Designing a minibinder against 4-oxalocrotonate tautomerase

The target is 4-oxalocrotonate tautomerase, an enzyme from Alphaproteobacteria. Its site takes in Met1, the stretch from Glu33 to Ser45, Val80 and Lys85, and the C-terminal region from Val124 to Gly140.

Target sequence: MPMINVTAPEGALDQASQDTLLKRATETLLKWEGAPLDNALIRASAWSYYHEVPAQSFYVGGEVAQAPKFRIEITTPEGVLDDQKRAGLVADIGKIVDEVIGKAGAGYNHWVLLSEIKDGGWGVAGGITRLADLRAAAQG

The starting binder has 63 residues and meets the site with two helices and their connecting loop: SEKRREFEREKREFERLFRESLRQAREFAAAGLADDESFDYQIGMLINMRVLHLRQLRRKYFD

Backbone model:
């Protein structure tokens, strides 16, 4: 059920780098959610988007930015990740970003924002999906 | 009928994938790679996907 949104200025990544970033970010998110990475159905449950904004639409310190930065938003149901898993996820995303973009510009080039959807806030195919119901189905 | 045969074929293919996905999730947890809460979540996700997929499949052939 997880979702990833990456936002970056136009031209920040070529298609191969974009594909690598989203693939590896998805795989590490699924790992921290306790999923086998080779599972086709589990992979199908993880959605991600790469959003480009016009280069002149990205600002740093109130000015049009000189270099690209990446906003990486990860959304999970409340209770799926704990504090330790969130910390590990952020660390792994940092390594992936360094490998895709290169360490030469490393440091303050991305944010990872972790959001949880409160129980009752996630709809799937026209129905509300609740973590307690998913876990109860596992025990049925 | 032809619709019923096609429905049953697609259902069998999905059920095979579902069983394999359950097996992989169980093996992953048995190897210590998922805690109990994460395992229950992953199994619940697979079951939910099965329910939704079968509903969609019925609509495709018998709507």
């Amino acid at each position: 059920m997880p979702m990833i949104n990456v936002t970056a200025p136009e031209g920040a990544l070529d298609q191969a780098s974009q594909d690598t970033l989203l693939k590896r970010a998805t795989e590490t998110l699924l790992k921290w959610e306790g999923a086998p990475l080779d599972n086709a159905l589990i992979r199908a449950s993880a959605w991600s988007y790469y959003h480009e904004v016009p280069a002149q639409s990205f600002y740093v310190g109130g000015e049009v930015a000189q270099a690209p930065k990446f906003r990486i938003e990860i959304t999970t149901p409340e209770g799926v990740l704990d504090d330790q898993k969130r910390a590990g996820l952020v660390a792994d995303i940092g390594k992936i970003v360094d490998e895709v973009i290169g360490k030469a510009g490393a440091g303050y080039n991305h944010w990872v924002l972790l959001s949880e959807i409160k129980d009752g806030g996630w709809g799937v195919a026209g129905g509300i999906t609740r973590l307690a119901d998913l876990r109860a189905a596992a025990q049925g | 009928s032809e619709k019923r045969r096609e429905f049953e074929r697609e259902k069998r293919e999905f059920e095979r994938l579902f069983r394999e996905s359950l097996r992989q999730a169980r093996e992953f947890a048995a190897a210590g790679l998922a805690d109990d809460e994460s395992f229950d979540y992953q199994i619940g996700m697979l079951i939910n996907m099965r329910v939704l997929h079968l509903r969609q499949l019925r609509r495709k052939y018998f709507d």

Every structure here is model-generated, and every effect on binding is predicted from those structures, not measured. Each round mutates the best binder so far, called the template. Mutations always refer to the binder, and several come together, so no single one can take the credit or blame.

1. Phe14 rests on the target's Leu41, Gln24 hydrogen-bonds to its Asn39, and Asp35 forms a salt bridge with its Lys85. What does Phe14Tyr + Gln24Met + Asp35Leu do? Predicted affinity decreases sharply, and no reliable binding mode emerges. Methionine and leucine probably cannot replace the two polar links. The starting design remains the template.

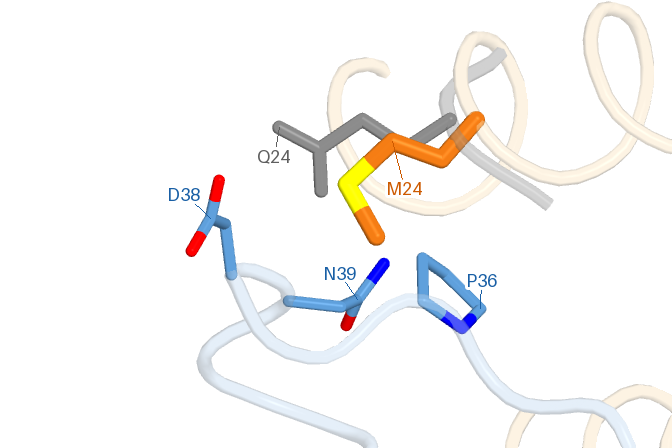
Gln24Met, overlaid on the template's pose, near the target's Pro36, Asp38 and Asn39, with the old side chain gray, the new one orange and target residues blue. In every panel, a dashed line is a polar contact in that particular model; the description keeps to bonds found in a majority of the models.

2. What about Phe28Glu + Ala31Asp + Asp36Gly + Ser38Gly? Phe28 covers the target's Gly34, Ala35 and Pro36, Ser38 hydrogen-bonds to its Lys85, and the other two make no steady contact. The set is computed to be highly unfavorable, and its placement is uncertain. A charge likely suits that nonpolar loop poorly, and two glycines may loosen the second helix.

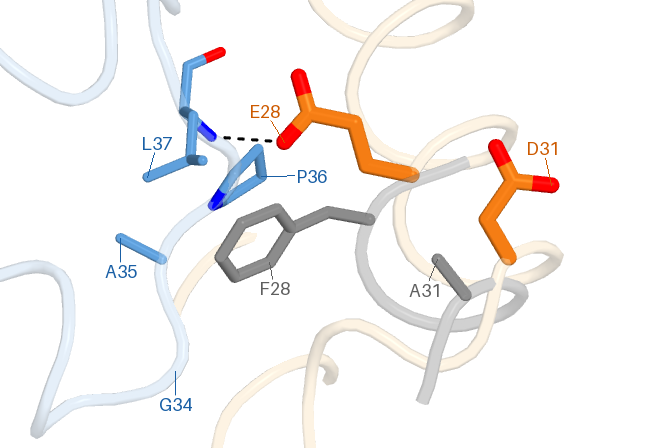
Phe28Glu + Ala31Asp beside the target's Gly34 to Leu37.

3. Leu17, Phe28 and Ile47 lie against the target's Leu41, Gly34 to Pro36, and Ala137, respectively. How does the all-hydrophobic Leu17Phe + Phe28Leu + Ile47Trp fare? It is predicted to weaken binding greatly. Phe17 adds the target's Ala40 and Trp47 keeps its Ala137, but Leu28 misses its Gly34. These modest shifts do little to explain the drop.

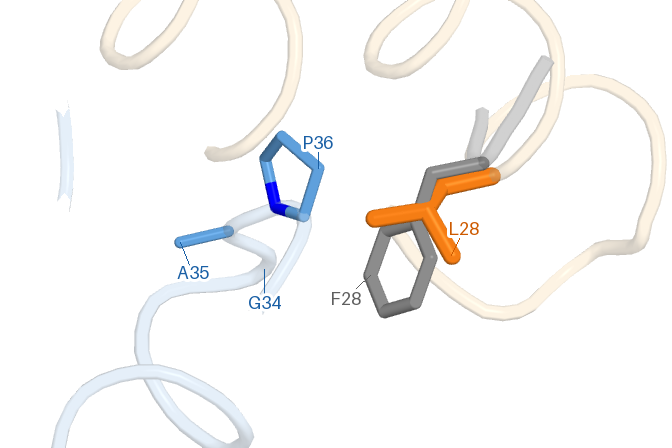
Phe28Leu at the target's Gly34, Ala35 and Pro36.

4. What follows from Ser38Tyr + Asp40Glu? Ser38 bonds to the target's Lys85, while Asp40 leans on its Arg135 and Ala138 and bonds to its Gln139. Predicted affinity decreases steeply. Tyr38 trades its bond for contact with the target's Val80, and Glu40 keeps only the Gln139 bond. The binder also loses contacts with the target's Gly34 and Asn39, so the larger side chains may displace it.

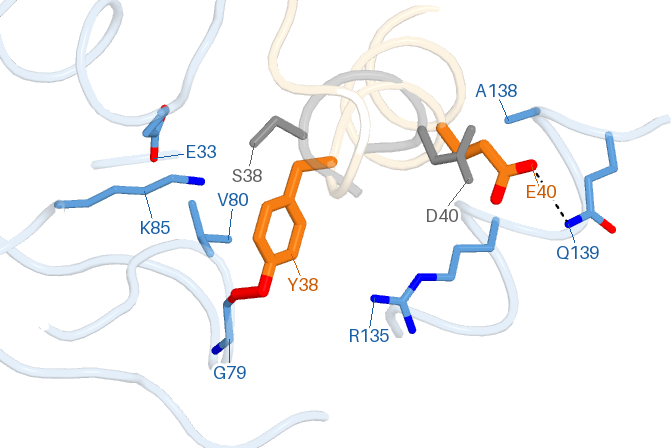
Ser38Tyr + Asp40Glu near the target's Val80, Lys85, Arg135 and Gln139.

5. Glu37 touches the target's Arg135, Met45 its Met1 and Leu134, and Ile47 its Ala137. Where does Glu37Asp + Met45Leu + Ile47Lys lead? It is predicted to strengthen binding and becomes the template. Lys47 hydrogen-bonds to the target's backbone at Ala137 and Gly140, and Asp37 adds a backbone hydrogen bond with its Arg135. Leu45 keeps only the target's Met1, whose backbone now bonds to the binder's Tyr41. The new bonds plausibly secure the second helix.

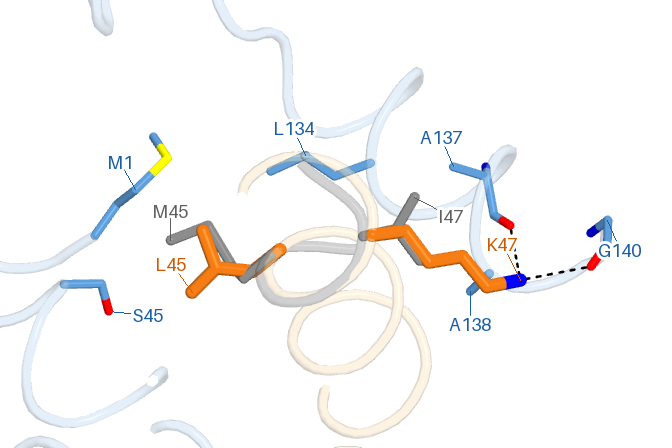
Met45Leu + Ile47Lys with the target's Met1, Leu134, Ala137 and Gly140.

6. What happens with Gln24Asn + Ser38Ala, which alters the hydrogen-bond partners of the target's Asn39 and Lys85? Predicted affinity increases, and both mutations carry forward. Asn24 bonds to the target's Asp38 as well as Asn39, and touches its Pro36. Ala38 gives up its bond, and the binder's Gln42 loses one to the target's Glu33. The shorter amide may fit this loop well enough to compensate.

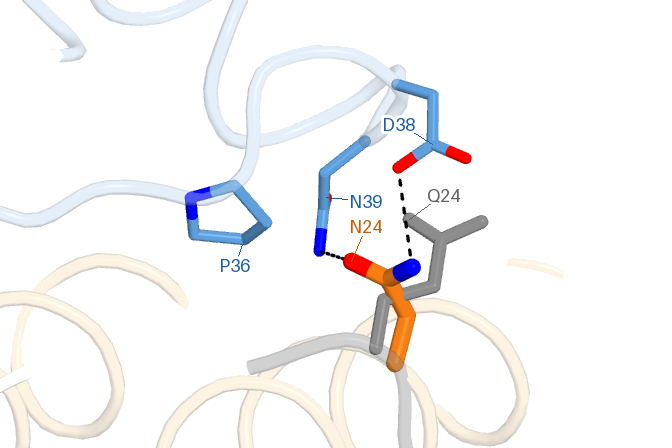
Gln24Asn with the target's Pro36, Asp38 and Asn39.

7. Phe18 now meets the target's Leu41, Phe28 its Gly34 to Pro36, and Ile43 its Ala138. What is the effect of Phe18Met + Phe28Ala + Ile43Leu? The combination is computed to be very unfavorable. Met18 and Leu43 keep their partners, but Ala28 reaches only the target's Pro36. Although two contacts return elsewhere, the binder's Arg55 loses its bond to the target's Ala125. Losing the ring's coverage is a plausible cost.

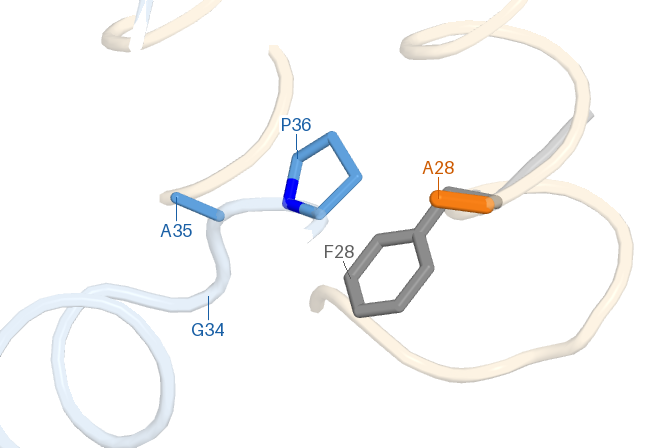
Phe28Ala beside the target's Gly34, Ala35 and Pro36.

8. And Glu20Ala + Asp35Glu + Ile43Val + Asn48Gln? Glu20 has no steady partner, while Asp35 pairs with the target's Lys85, Ile43 touches its Ala138, and Asn48 its Leu134. These mutations are computed to be favorable and enter the template. Those contacts persist, and Gln48 adds a hydrogen bond to the target's Thr129, probably through its extra reach. Ala20 may help by favoring a helix. Elsewhere, Asn24 slips off the target's Pro36 and Phe28 off its Gly34.

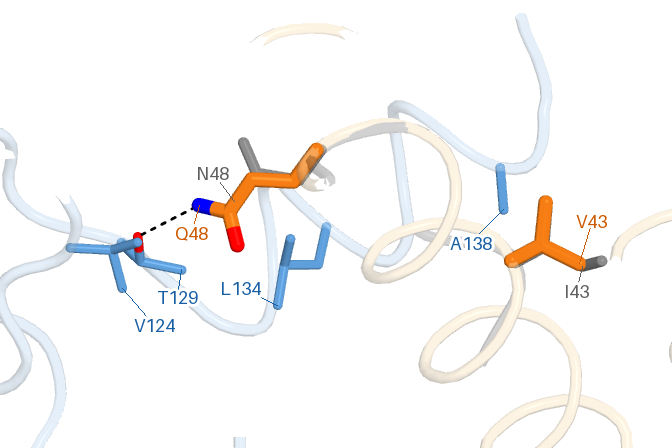
Asn48Gln + Ile43Val with the target's Thr129, Leu134 and Ala138.

9. Phe28 sits on the target's Ala35 and Pro36, Glu35 pairs with its Lys85, Asp37 holds its Arg135, and Gln48 spans its Thr129 and Leu134. What comes of Phe28Ser + Glu35Gln + Asp37Glu + Gln48Asp? Predicted affinity decreases drastically, with no dependable pose. Removing the ring, neutralizing the salt bridge and putting a charge beside a leucine could each contribute.

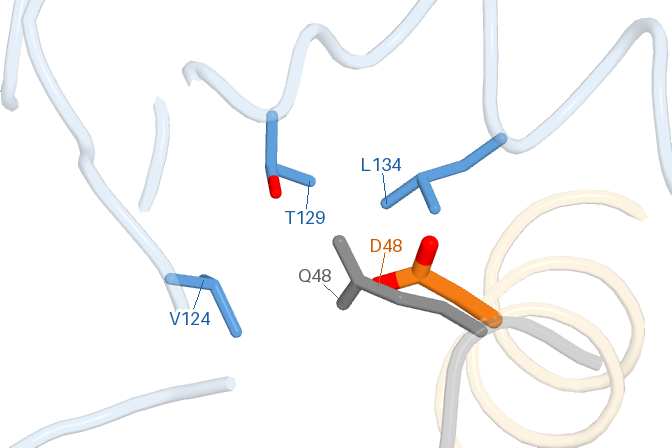
Gln48Asp near the target's Val124, Thr129 and Leu134.

10. How does the interface respond to Leu17Arg + Leu46Met + Lys47Ser + Leu52Ala? The leucines touch the target's Leu41, Ile42 and Ala125, and Lys47 bonds to its C-terminal backbone. The set is predicted to weaken binding severely. Met46 holds its contacts, but Arg17 and Ala52 only graze the target, and Ser47, apparently too short, has no steady partner. A few gains elsewhere seem not to offset this.

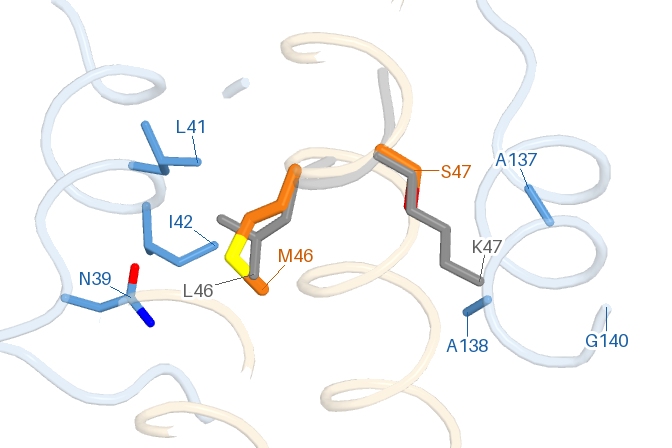
Leu46Met + Lys47Ser near the target's Leu41, Ile42, Ala137 and Gly140.

11. Tyr41 nestles among the target's Met1, Val80, Leu131 and Leu134, Gln48 bonds to its Thr129, and Arg55 to its Ala125 backbone. What would you expect of Tyr41Arg + Gln48Arg + Arg55Trp? It is computed to be strongly unfavorable, and the binder finds no convincing position. Arginine in a hydrophobic pocket is a likely problem.

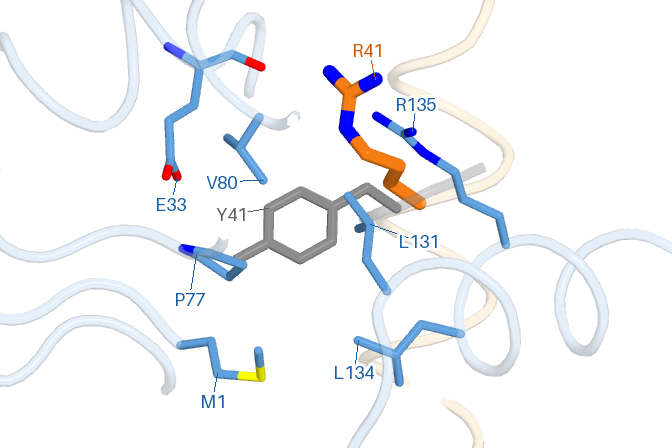
Tyr41Arg, overlaid on the template's pose, among the target's Met1, Val80, Leu131 and Leu134.

12. What if Asn24Gln + Glu35Asp + Leu45Met + Gln48Asn restores four starting residues? The template's side chains engage the target's Asp38 and Asn39, Lys85, Met1 and Leu134, and Thr129. Predicted affinity decreases substantially. The salt bridge survives and some early contacts return, but the bonds to the target's Asp38 and Thr129 vanish, and Met45 misses its Leu134. Side-chain length appears to matter here.

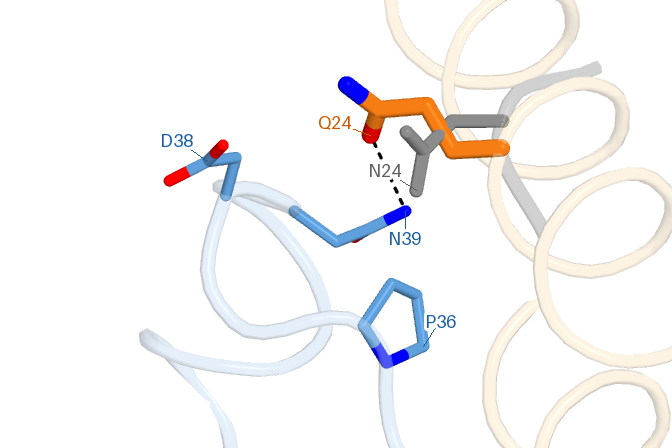
Asn24Gln facing the target's Pro36, Asp38 and Asn39.

13. Ala25 brushes the target's Pro36 and Asn39, while Lys47 and Arg55 bond to its backbone. What does Ala25Lys + Lys47Ala + Arg55Gln bring? It is predicted to weaken binding considerably, leaving the pose in doubt. Alanine has no side-chain donor, glutamine may fall short, and Lys25 may crowd the target's loop.

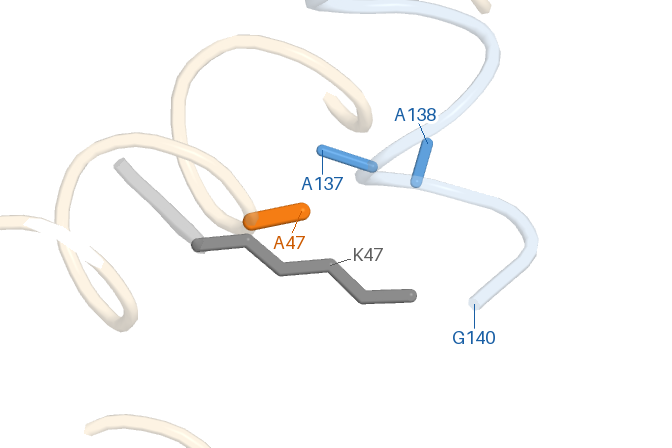
Lys47Ala by the target's Ala137, Ala138 and Gly140.

14. What of Leu17Val + Gln42Thr + Leu52Lys, at residues touching the target's Leu41, its Ala35 and Ile42, and its Ala125? Predicted affinity decreases markedly. Val17 keeps its partner, Thr42 shifts from the target's Ala35 to Pro36, and Lys52 bonds to its Val124 backbone. Despite other gains, the binder's Asp37 lets go of the target's Arg135. Two new beta-branched residues may also strain the helices.

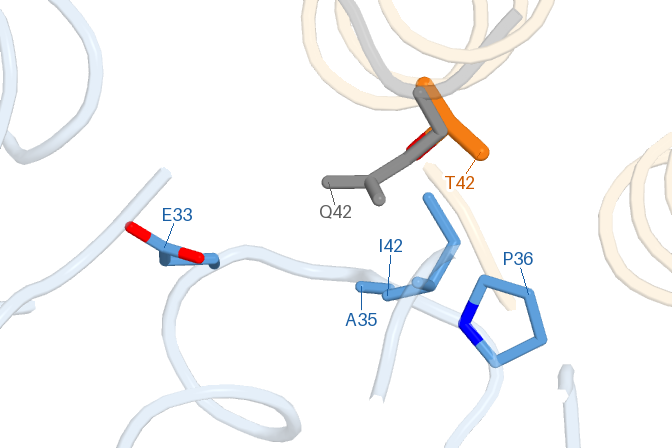
Gln42Thr near the target's Ala35, Pro36 and Ile42.

15. Phe14 contacts the target's Leu41, Leu45 its Met1 and Leu134, and Lys47 its C-terminal backbone. How does Phe14Met + Leu45Ala + Lys47Arg compare? It is computed to be far less favorable. Arg47 still bonds to the target's backbone, now at Ala137 and Ala138, but Met14 has no steady contact and Ala45 hardly reaches the target's Leu134. Lost hydrophobic packing is the likelier cause.

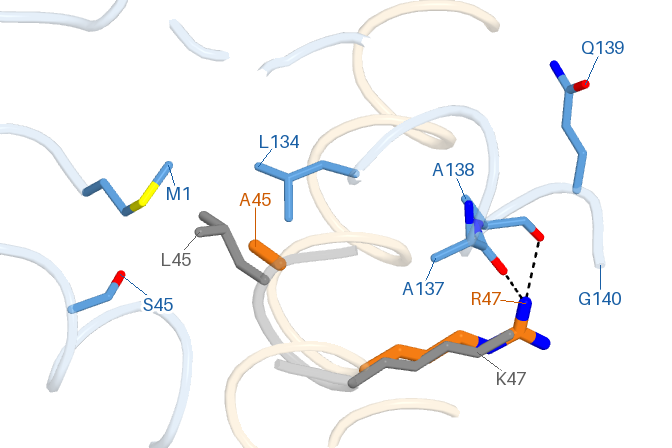
Lys47Arg + Leu45Ala with the target's Met1, Leu134 and Ala137 to Gly140.

16. Phe18 now only skims the target's Leu41, and Val43 rests on its Ala138. What results from Phe18Asp + Val43Glu? A large decrease in affinity is predicted. Both contacts remain, and two hydrogen bonds appear elsewhere, so the contacts do not explain it. Charges beside nonpolar surfaces may be costly, or Phe18 may support the binder's own fold.

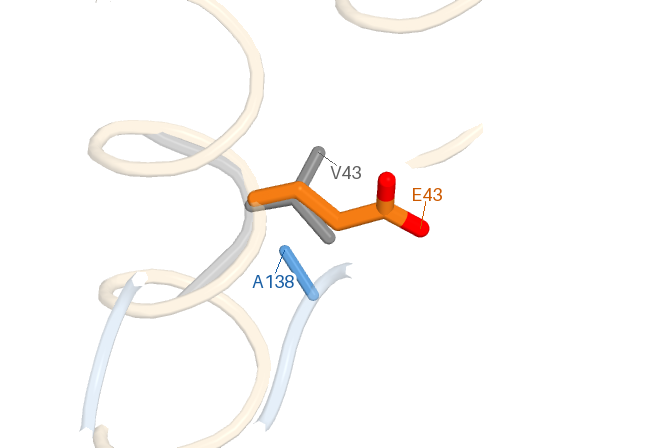
Val43Glu against the target's Ala138.

The best design is the template from round 8, which combines the mutations of rounds 5, 6 and 8. Its modelled interface is confident, and its predicted affinity is far above that of the start.

Final sequence: SEKRREFEREKREFERLFRASLRNAREFAAAGLAEDDAFDYQVGLLKQMRVLHLRQLRRKYFD

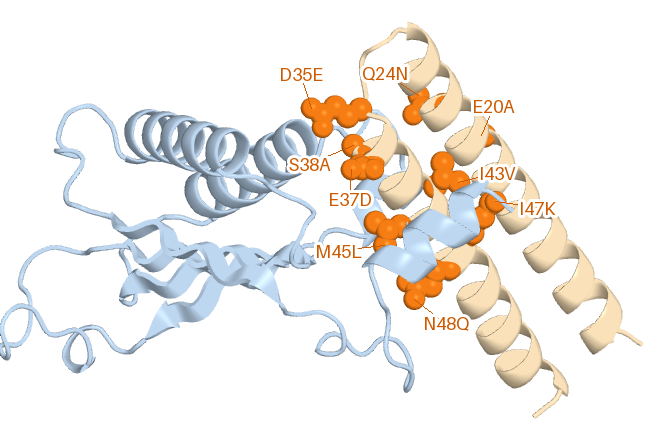
The final complex, with the target pale blue, the binder pale orange and side chains that differ from the start as orange spheres.

What does this target want? The predictions favor a hydrophobic center: binder Tyr41 and Leu45 against the target's Met1 and Leu134, Phe14, Leu17, Leu46 and Met49 around its Leu41, and Phe28 over its Ala35 and Pro36. Around that center they favor polar side chains of suitable reach: Asn24 for the target's Asp38 and Asn39, Glu35 for its Lys85, Asp37 and Asp40 for its Arg135 and Gln139, Gln48 for its Thr129, and the long donors Lys47 and Arg55 for its backbone. With the caution that no mutation is tested alone, they argue against charging or trimming the hydrophobic contacts, replacing Phe28, putting bulk at binder position 38, and removing the donor at position 47.